Side-chain variants of a nanobody against UPF0738 protein AZI98_06620

The target is the Bacillaceae UPF0738 protein AZI98_06620, or possibly one domain of it: MKKRIKVLAVSKTEGKLLLETEHVHDAGNLAAKGQMLVDSDQFSFIYILDNGEDFFYIDLSSDIWPHLKEAKNEELPVYAKVGEKEILLTQFHEELEFLLENIKGNANYGEEMEKMVESVFY

The starting nanobody, numbered sequentially rather than by an antibody scheme, is: QLQLVESGGGLVQAGGSLRLSCTASGSSAIMGWFRQGPGKEREFVAYINILLGNTYYADSVKGRFTISRDNAKNTLYLQMNSLKSEDTAVYYCAAGNDIGFRFHVWGKGTRVTVSS

Computed backbone of the complex, before any changes:
């Protein structure tokens, strides 16, 4: 079962970007998988967490993309607060850059997804 | 950017076997094979869900073809057995990094010719 986790707030603290997420039951032992995917239907990026049994998807919706661009430009580590844990989202900038490069100029992601990515990140 | 490179195509007699390979340059959620025969539209052959390992096959190849992946080498395989003249086509590797199982990136293809 895949569980989608909404980001409720984004803050920049000393030296990091923190994504505050909605409450998630069964969040024990969550670890960053170091992998990001696209959701071109909902205009979001998805960061994968893994607790050894299930995947949990942090939903990086387009409304927070300006914060992600800022963190990328400043080379800030990105953390997610899930329950009481702050999890370092490993490979975050590498995975995001990889996806941005794949989307730019690629009509297979959909015209609107391309335009939104270009408008915010380029 | 995600790049896909196919290899392993060639000429084979009917009833024979070939193994196609596709090396990917990065992460994906889904990988698969499509083919386009002479004068035909591109058609689905098989795909694998990278995260879950589930596989799916077109009816025309079920039981004869096996899709698999080597996670360490980031390489997708298509084992093709009991080949028929109808399997003659250019075989394309495809991949996507969308959770909706969309294929966003395509290889240039590798030709398979099955002689009778």
């Amino acid at each position: 079962m895949k569980k989608r986790i909404k980001v409720l707030a984004v803050s920049k603290t000393e030296g990091k970007l923190l994504l505050e997420t909605e409450h998630v039951h069964d969040a024990g032992n969550l670890a960053a998988k170091g992998q990001m995917l696209v959701d071109s239907d909902q205009f979001s990026f998805i960061y994968i967490l893994d607790n050894g049994e299930d995947f949990f998807y942090i939903d990086l919706s387009s409304d927070i993309w300006p914060h992600l661009k800022e963190a990328k430009n400043e080379e800030l580590p990105v953390y997610a607060k899930v329950g009481e844990k702050e999890i370092l989202l490993t490979q975050f900038h590498e995975e995001l850059e990889f996806l941005l490069e794949n989307i730019k100029g690629n009509a297979n992601y959909g015209e609107e997804m391309e335009k939104m990515v270009e408008s915010v990140f380029y | 950017q995600l790049q896909l490179v196919e290899s392993g195509g060639g000429l084979v007699q009917a009833g024979g076997s070939l193994r196609l390979s596709c090396t990917a340059s990065g992460s994906s959620a889904i990988m698969g094979w499509f083919r386009q025969g002479p004068g035909k539209e591109r058609e689905f052959v098989a795909y694998i869900n990278i995260l879950l390992g589930n596989t799916y096959y077109a009816d025309s190849v079920k039981g004869r073809f096996t899709i698999s992946r080597d996670n360490a080498k980031n390489t997708l395989y298509l084992q093709m057995n009991s080949l028929k003249s109808e399997d003659t086509a250019v075989y394309y590797c495809a991949a996507g990094n969308d959770i909706g199982f969309r294929f966003h990136v395509w290889g240039k293809g590798t030709r398979v010719t099955v002689s009778s």

All structures and binding effects described here are computed, not measured in a laboratory.

The first mutant swaps N to D at position 97 of the starting design, which is the template until a better variant replaces it. Binder N97 shares a backbone hydrogen bond with target V38 and rests against target L99. For this binder, the swap is predicted to hinder binding severely. No reliable pose emerges, perhaps because a negative charge is costly beside a hydrophobic residue. The template keeps N97.

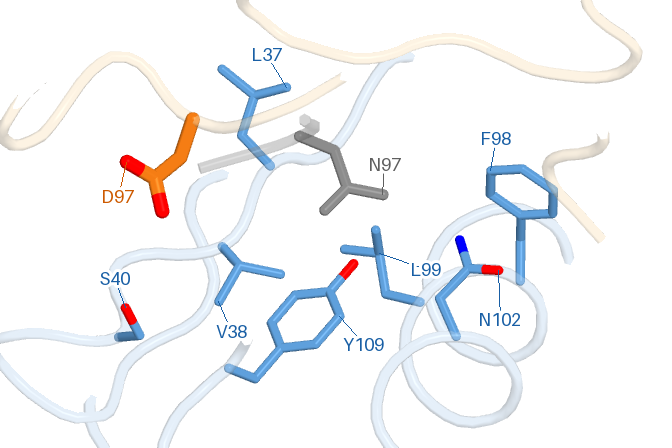
N to D at position 97, overlaid on the earlier pose near target V38 and L99, with the old side chain gray, the new one orange and target residues blue. Only one of the repeated predictions is pictured each time, with dashes for its possible hydrogen bonds; the description keeps to bonds found in a majority of the models.

The next mutant swaps L to R at position 52, where leucine lies against target F55. Following this swap, the target is expected to be bound better than by the template. Arginine keeps the F55 contact and forms a salt bridge with target D54, which probably outweighs the nearby positive charge of target K3. Binder I99 also gains contact with target Y57. The mutant becomes the template.

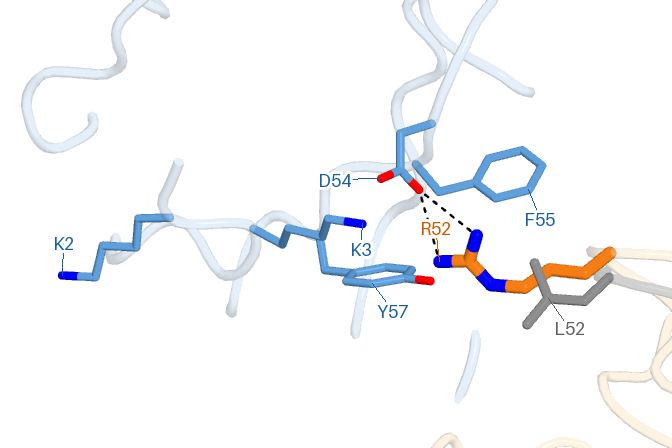
L to R at position 52, with target K3, D54, F55 and Y57.

Binder R102 hydrogen-bonds to S40 and forms a salt bridge with D41 in a target loop, and this mutant swaps R to K at that position. As I read the prediction, the swap is a gain for binding. Lysine retains the salt bridge but lacks the hydrogen bond in this model, so the contacts do not explain the gain. K102 is carried forward.

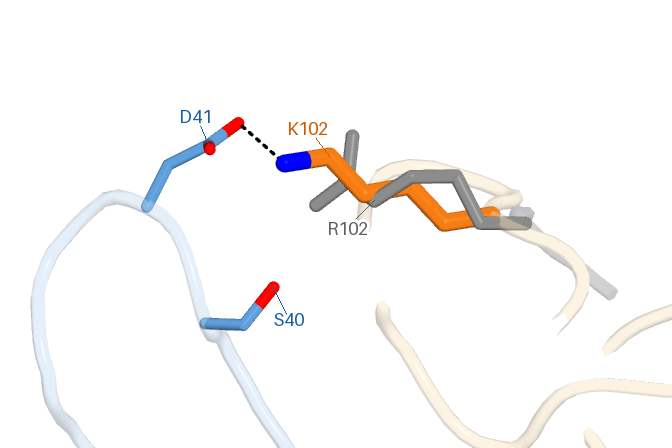
R to K at position 102, with target S40 and D41.

Two swaps now come together: A to Y at position 29, which contacts target L37, and F to W at position 103, which grazes target N108. In the modelled complex, this variant binds more favorably than the template. Both positions keep their partners. Elsewhere, binder L51 reaches target K33, while binder R52 hydrogen-bonds to target Y57 and is no longer close to target K3. Neither swap can be credited alone, and both enter the template.

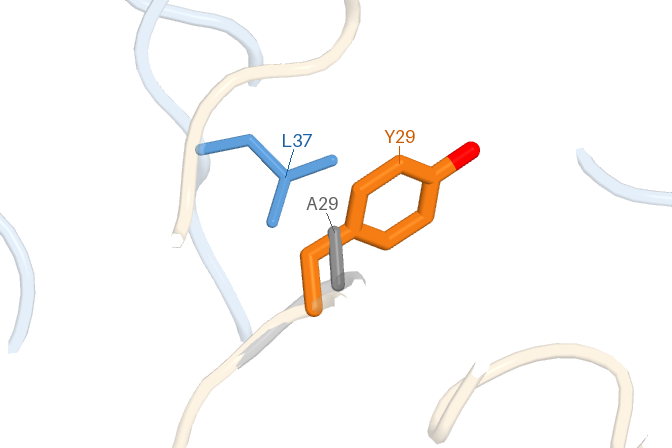
A to Y at position 29, with target L37.

The swap of I to P at position 99 alters a residue that nestles among target L37, D39, I46 and Y57 and pairs its backbone with target V38. For this binder, proline is computed to hinder binding greatly. The complex cannot be placed with confidence. Proline has no amide hydrogen and restricts the backbone, so it plausibly disrupts both the strand pairing and the packing. I99 stays.

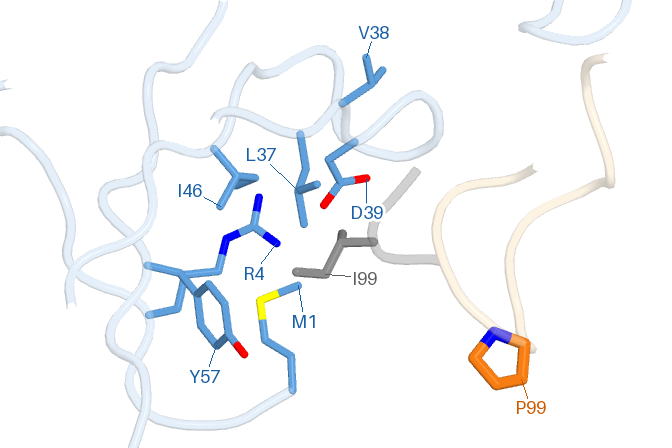
I to P at position 99, overlaid on the earlier pose, with target L37, V38, I46 and Y57.

Another mutant swaps Y to M at position 29, where tyrosine leans on target L37. After the swap, the target is predicted to be bound about as well as by the template. Methionine also meets L37, suggesting that this hydrophobic contact needs no aromatic ring. The template retains Y29.

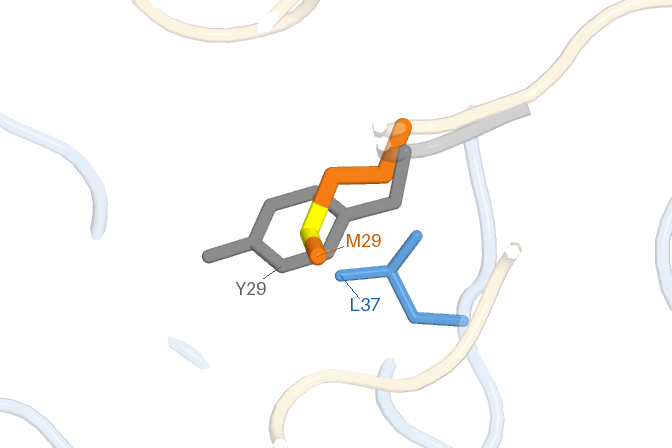
Y to M at position 29, with target L37.

The swap of D to E at position 98 lengthens a residue that hydrogen-bonds to the backbone and side chain of target S40, close to the like-charged target D39. I read the computed result as a loss for binding. Glutamate keeps those bonds and presses against target V38, D39 and S40, but it also approaches target D41, and binder N97 loses a hydrogen bond it has acquired with target Y109. Added repulsion is a likely cause, and D98 is kept.

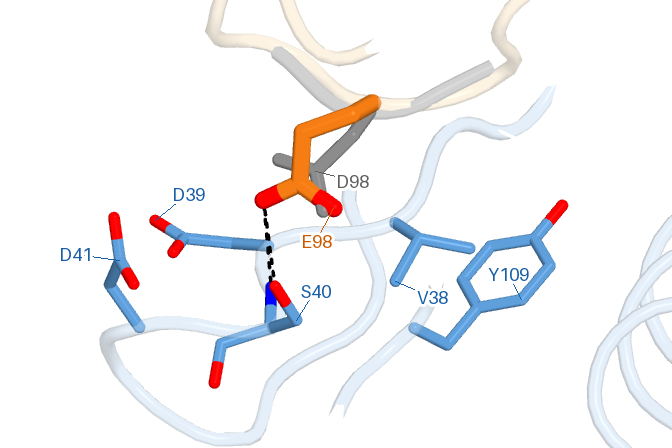
D to E at position 98, with target D39, S40, D41 and Y109.

Swapping R to L at position 52 restores the starting residue where arginine engages target D54, F55 and Y57. In the simulated complex, this variant is predicted to bind less favorably than the template. Only the F55 contact survives, which supports the inference that arginine's polar contacts contribute. R52 remains.

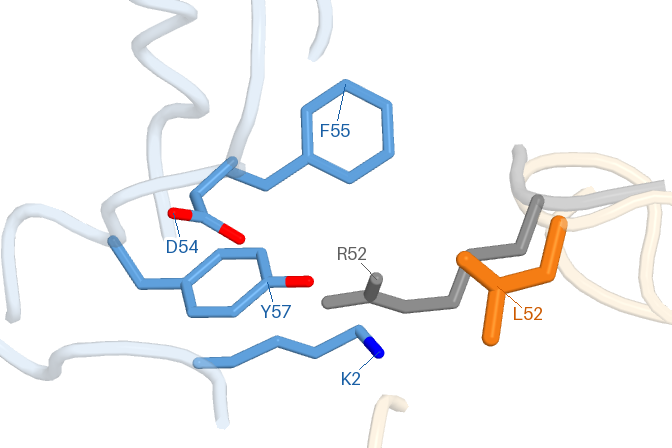
R to L at position 52, with target D54, F55 and Y57.

The next swap is N to H at position 97, where asparagine pairs with the backbone of target V38 and contacts the target's helical residues L99 and Y109. For this binder, the change is predicted to be roughly neutral. Histidine preserves the hydrogen bonds to V38 and Y109 and lies against target F98 and L99, while binder H104 stops packing against target N108. The site seems to accept either neutral polar residue, and the template keeps N97.

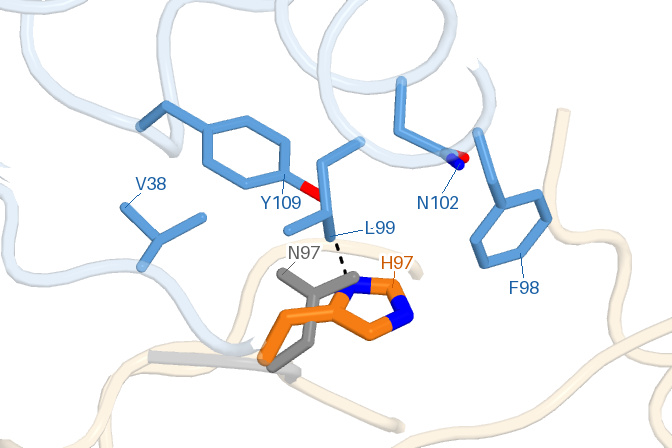
N to H at position 97, with target V38, F98, L99 and Y109.

A further mutant swaps W to Q at position 103, where tryptophan only brushes target N108. Following this swap, the target is expected to be bound far worse than by the template. Glutamine makes the same marginal contact, so the interface offers no explanation, although an aromatic residue may support the binder's own loop. W103 stays.

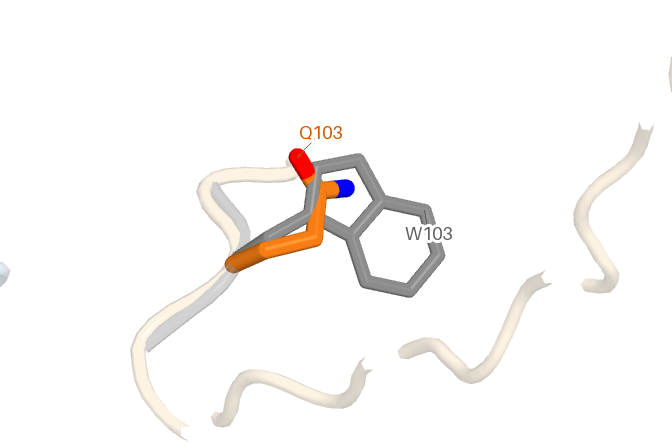
W to Q at position 103, with no target residue near enough to be drawn.

The swap of D to A at position 98 replaces the carboxylate that hydrogen-bonds to target S40. In my reading, the prediction is a large loss for binding. No dependable pose is found, presumably because a methyl group cannot anchor the binder to that target loop. The template is unchanged.

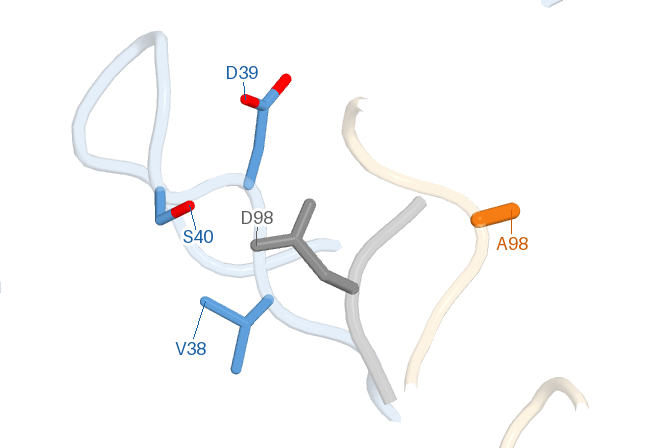
D to A at position 98, overlaid on the earlier pose, with target V38, D39 and S40.

The same partner of target S40 is then swapped from D to V at position 98. In simulations, this variant is predicted to bind far less favorably than the template. Its placement is again uncertain, suggesting that hydrophobic bulk cannot replace the hydrogen bonds. D98 is retained.

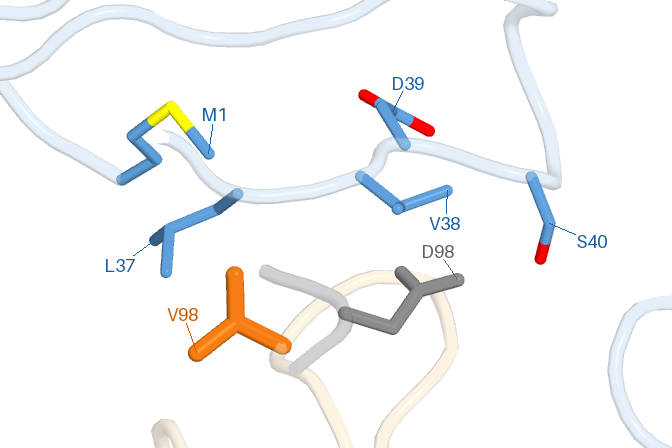
D to V at position 98, overlaid on the earlier pose, with target L37, V38, D39 and S40.

The swap of F to E at position 101 concerns a residue without lasting contact with the target. For this binder, it is predicted to help binding. Glutamate finds no steady partner either, so the contacts leave the improvement unexplained. E101 joins the template.

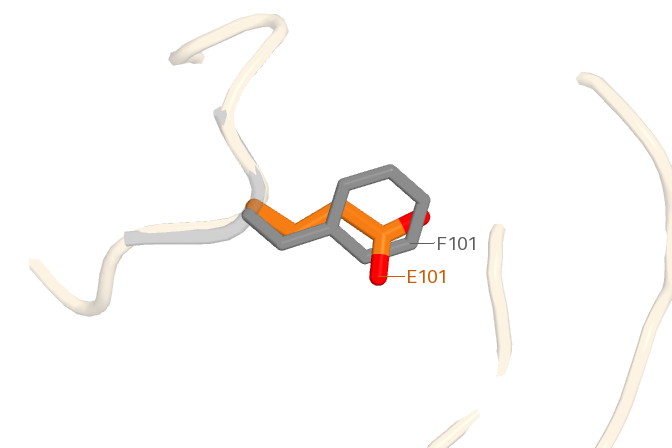
F to E at position 101, with no target residue near enough to be drawn.

One mutant combines S to F at position 27, which skims target F98, with Y to K at position 29, which rests on target L37. Following these swaps, the target is computed to be bound far worse than by the template. Binder F27 only grazes target Q35 and F98, while binder K29 contacts target Q35 and L37 and forms a salt bridge with target E95. Binder L51, however, loses target K33, and binder N97 loses target Y109. These losses may outweigh the new bridge, but neither swap can be blamed alone. Neither is kept.

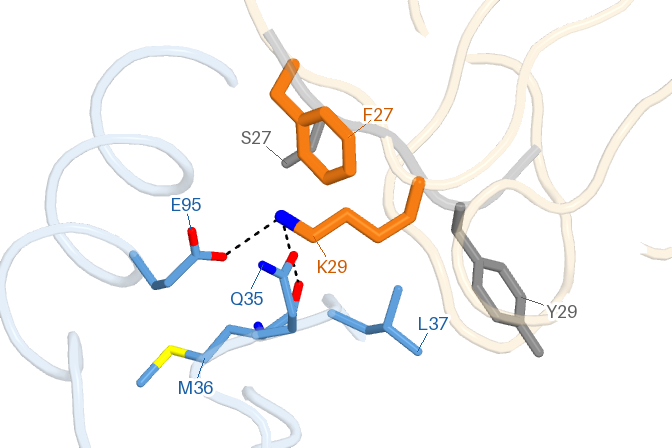
S to F at position 27 and Y to K at position 29, with target Q35, L37 and E95.

Another pairs D to T at position 98 with W to R at position 103, replacing the residues that bond to target S40 and brush target N108, respectively. I take the computed outcome as a heavy loss for binding. No trustworthy pose results. Both positions are sensitive to other single swaps, so either could be responsible, and the template stands.

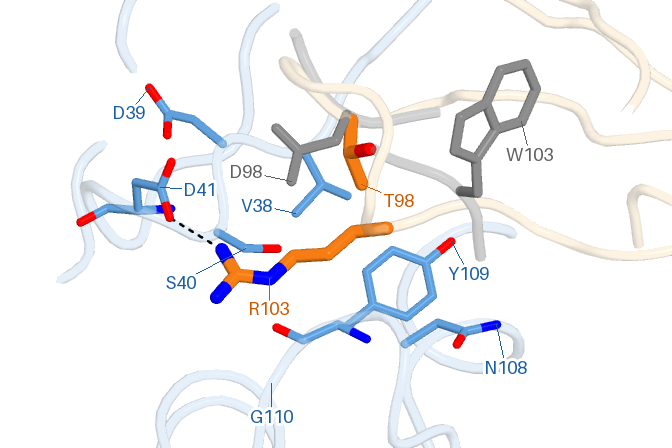
D to T at position 98 and W to R at position 103, with target S40, D41, N108 and Y109.

The swap of Y to M at position 29, beside target L37, also appears with D to H at position 98, the partner of target S40. In the modelled complex, this variant is expected to bind far less favorably than the template. Its pose is unresolved. Because M29 alone is roughly neutral, the histidine is the likelier cause. Neither swap is adopted.

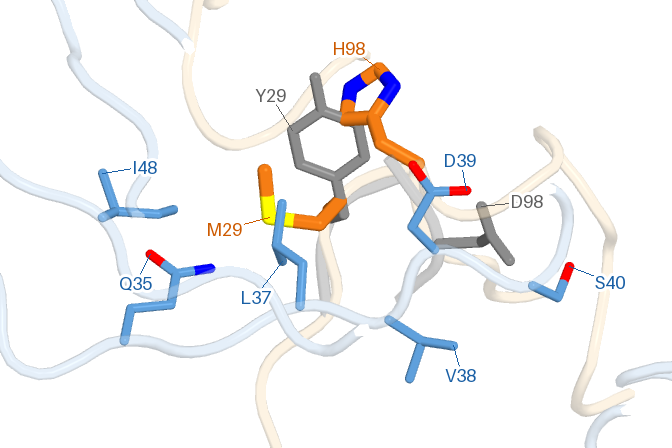
Y to M at position 29 and D to H at position 98, overlaid on the earlier pose, with target L37, D39 and S40.

The best design overall carries Y29, R52, E101, K102 and W103. It has a confidently modelled interface and is predicted to bind far better than the start. Its sequence is: QLQLVESGGGLVQAGGSLRLSCTASGSSYIMGWFRQGPGKEREFVAYINILRGNTYYADSVKGRFTISRDNAKNTLYLQMNSLKSEDTAVYYCAAGNDIGEKWHVWGKGTRVTVSS

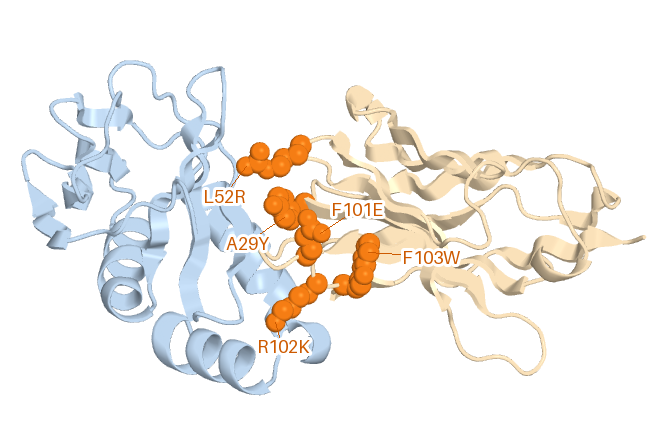
The whole final complex, with the target pale blue, the binder pale orange and the side chains that differ from the start as orange spheres.

Against this target, the predictions favor a binder loop that pairs with the target strand at V38. Within it, they favor a neutral polar residue at position 97, aspartate at 98 to hydrogen-bond with target S40, and a hydrophobic isoleucine at 99 against target L37, I46 and Y57. Around this core, binder R52 and K102 complement the target's acidic D54 and D41, while tyrosine or methionine at 29 covers target L37. Binder L2, L51 and H104 also make contacts but remain untested.

The predictions also prefer glutamate to phenylalanine at binder position 101 and tryptophan to glutamine at 103, despite little or no target contact. They argue against aspartate at 97, proline at 99, leucine at 52 and every tested replacement of D98, even glutamate.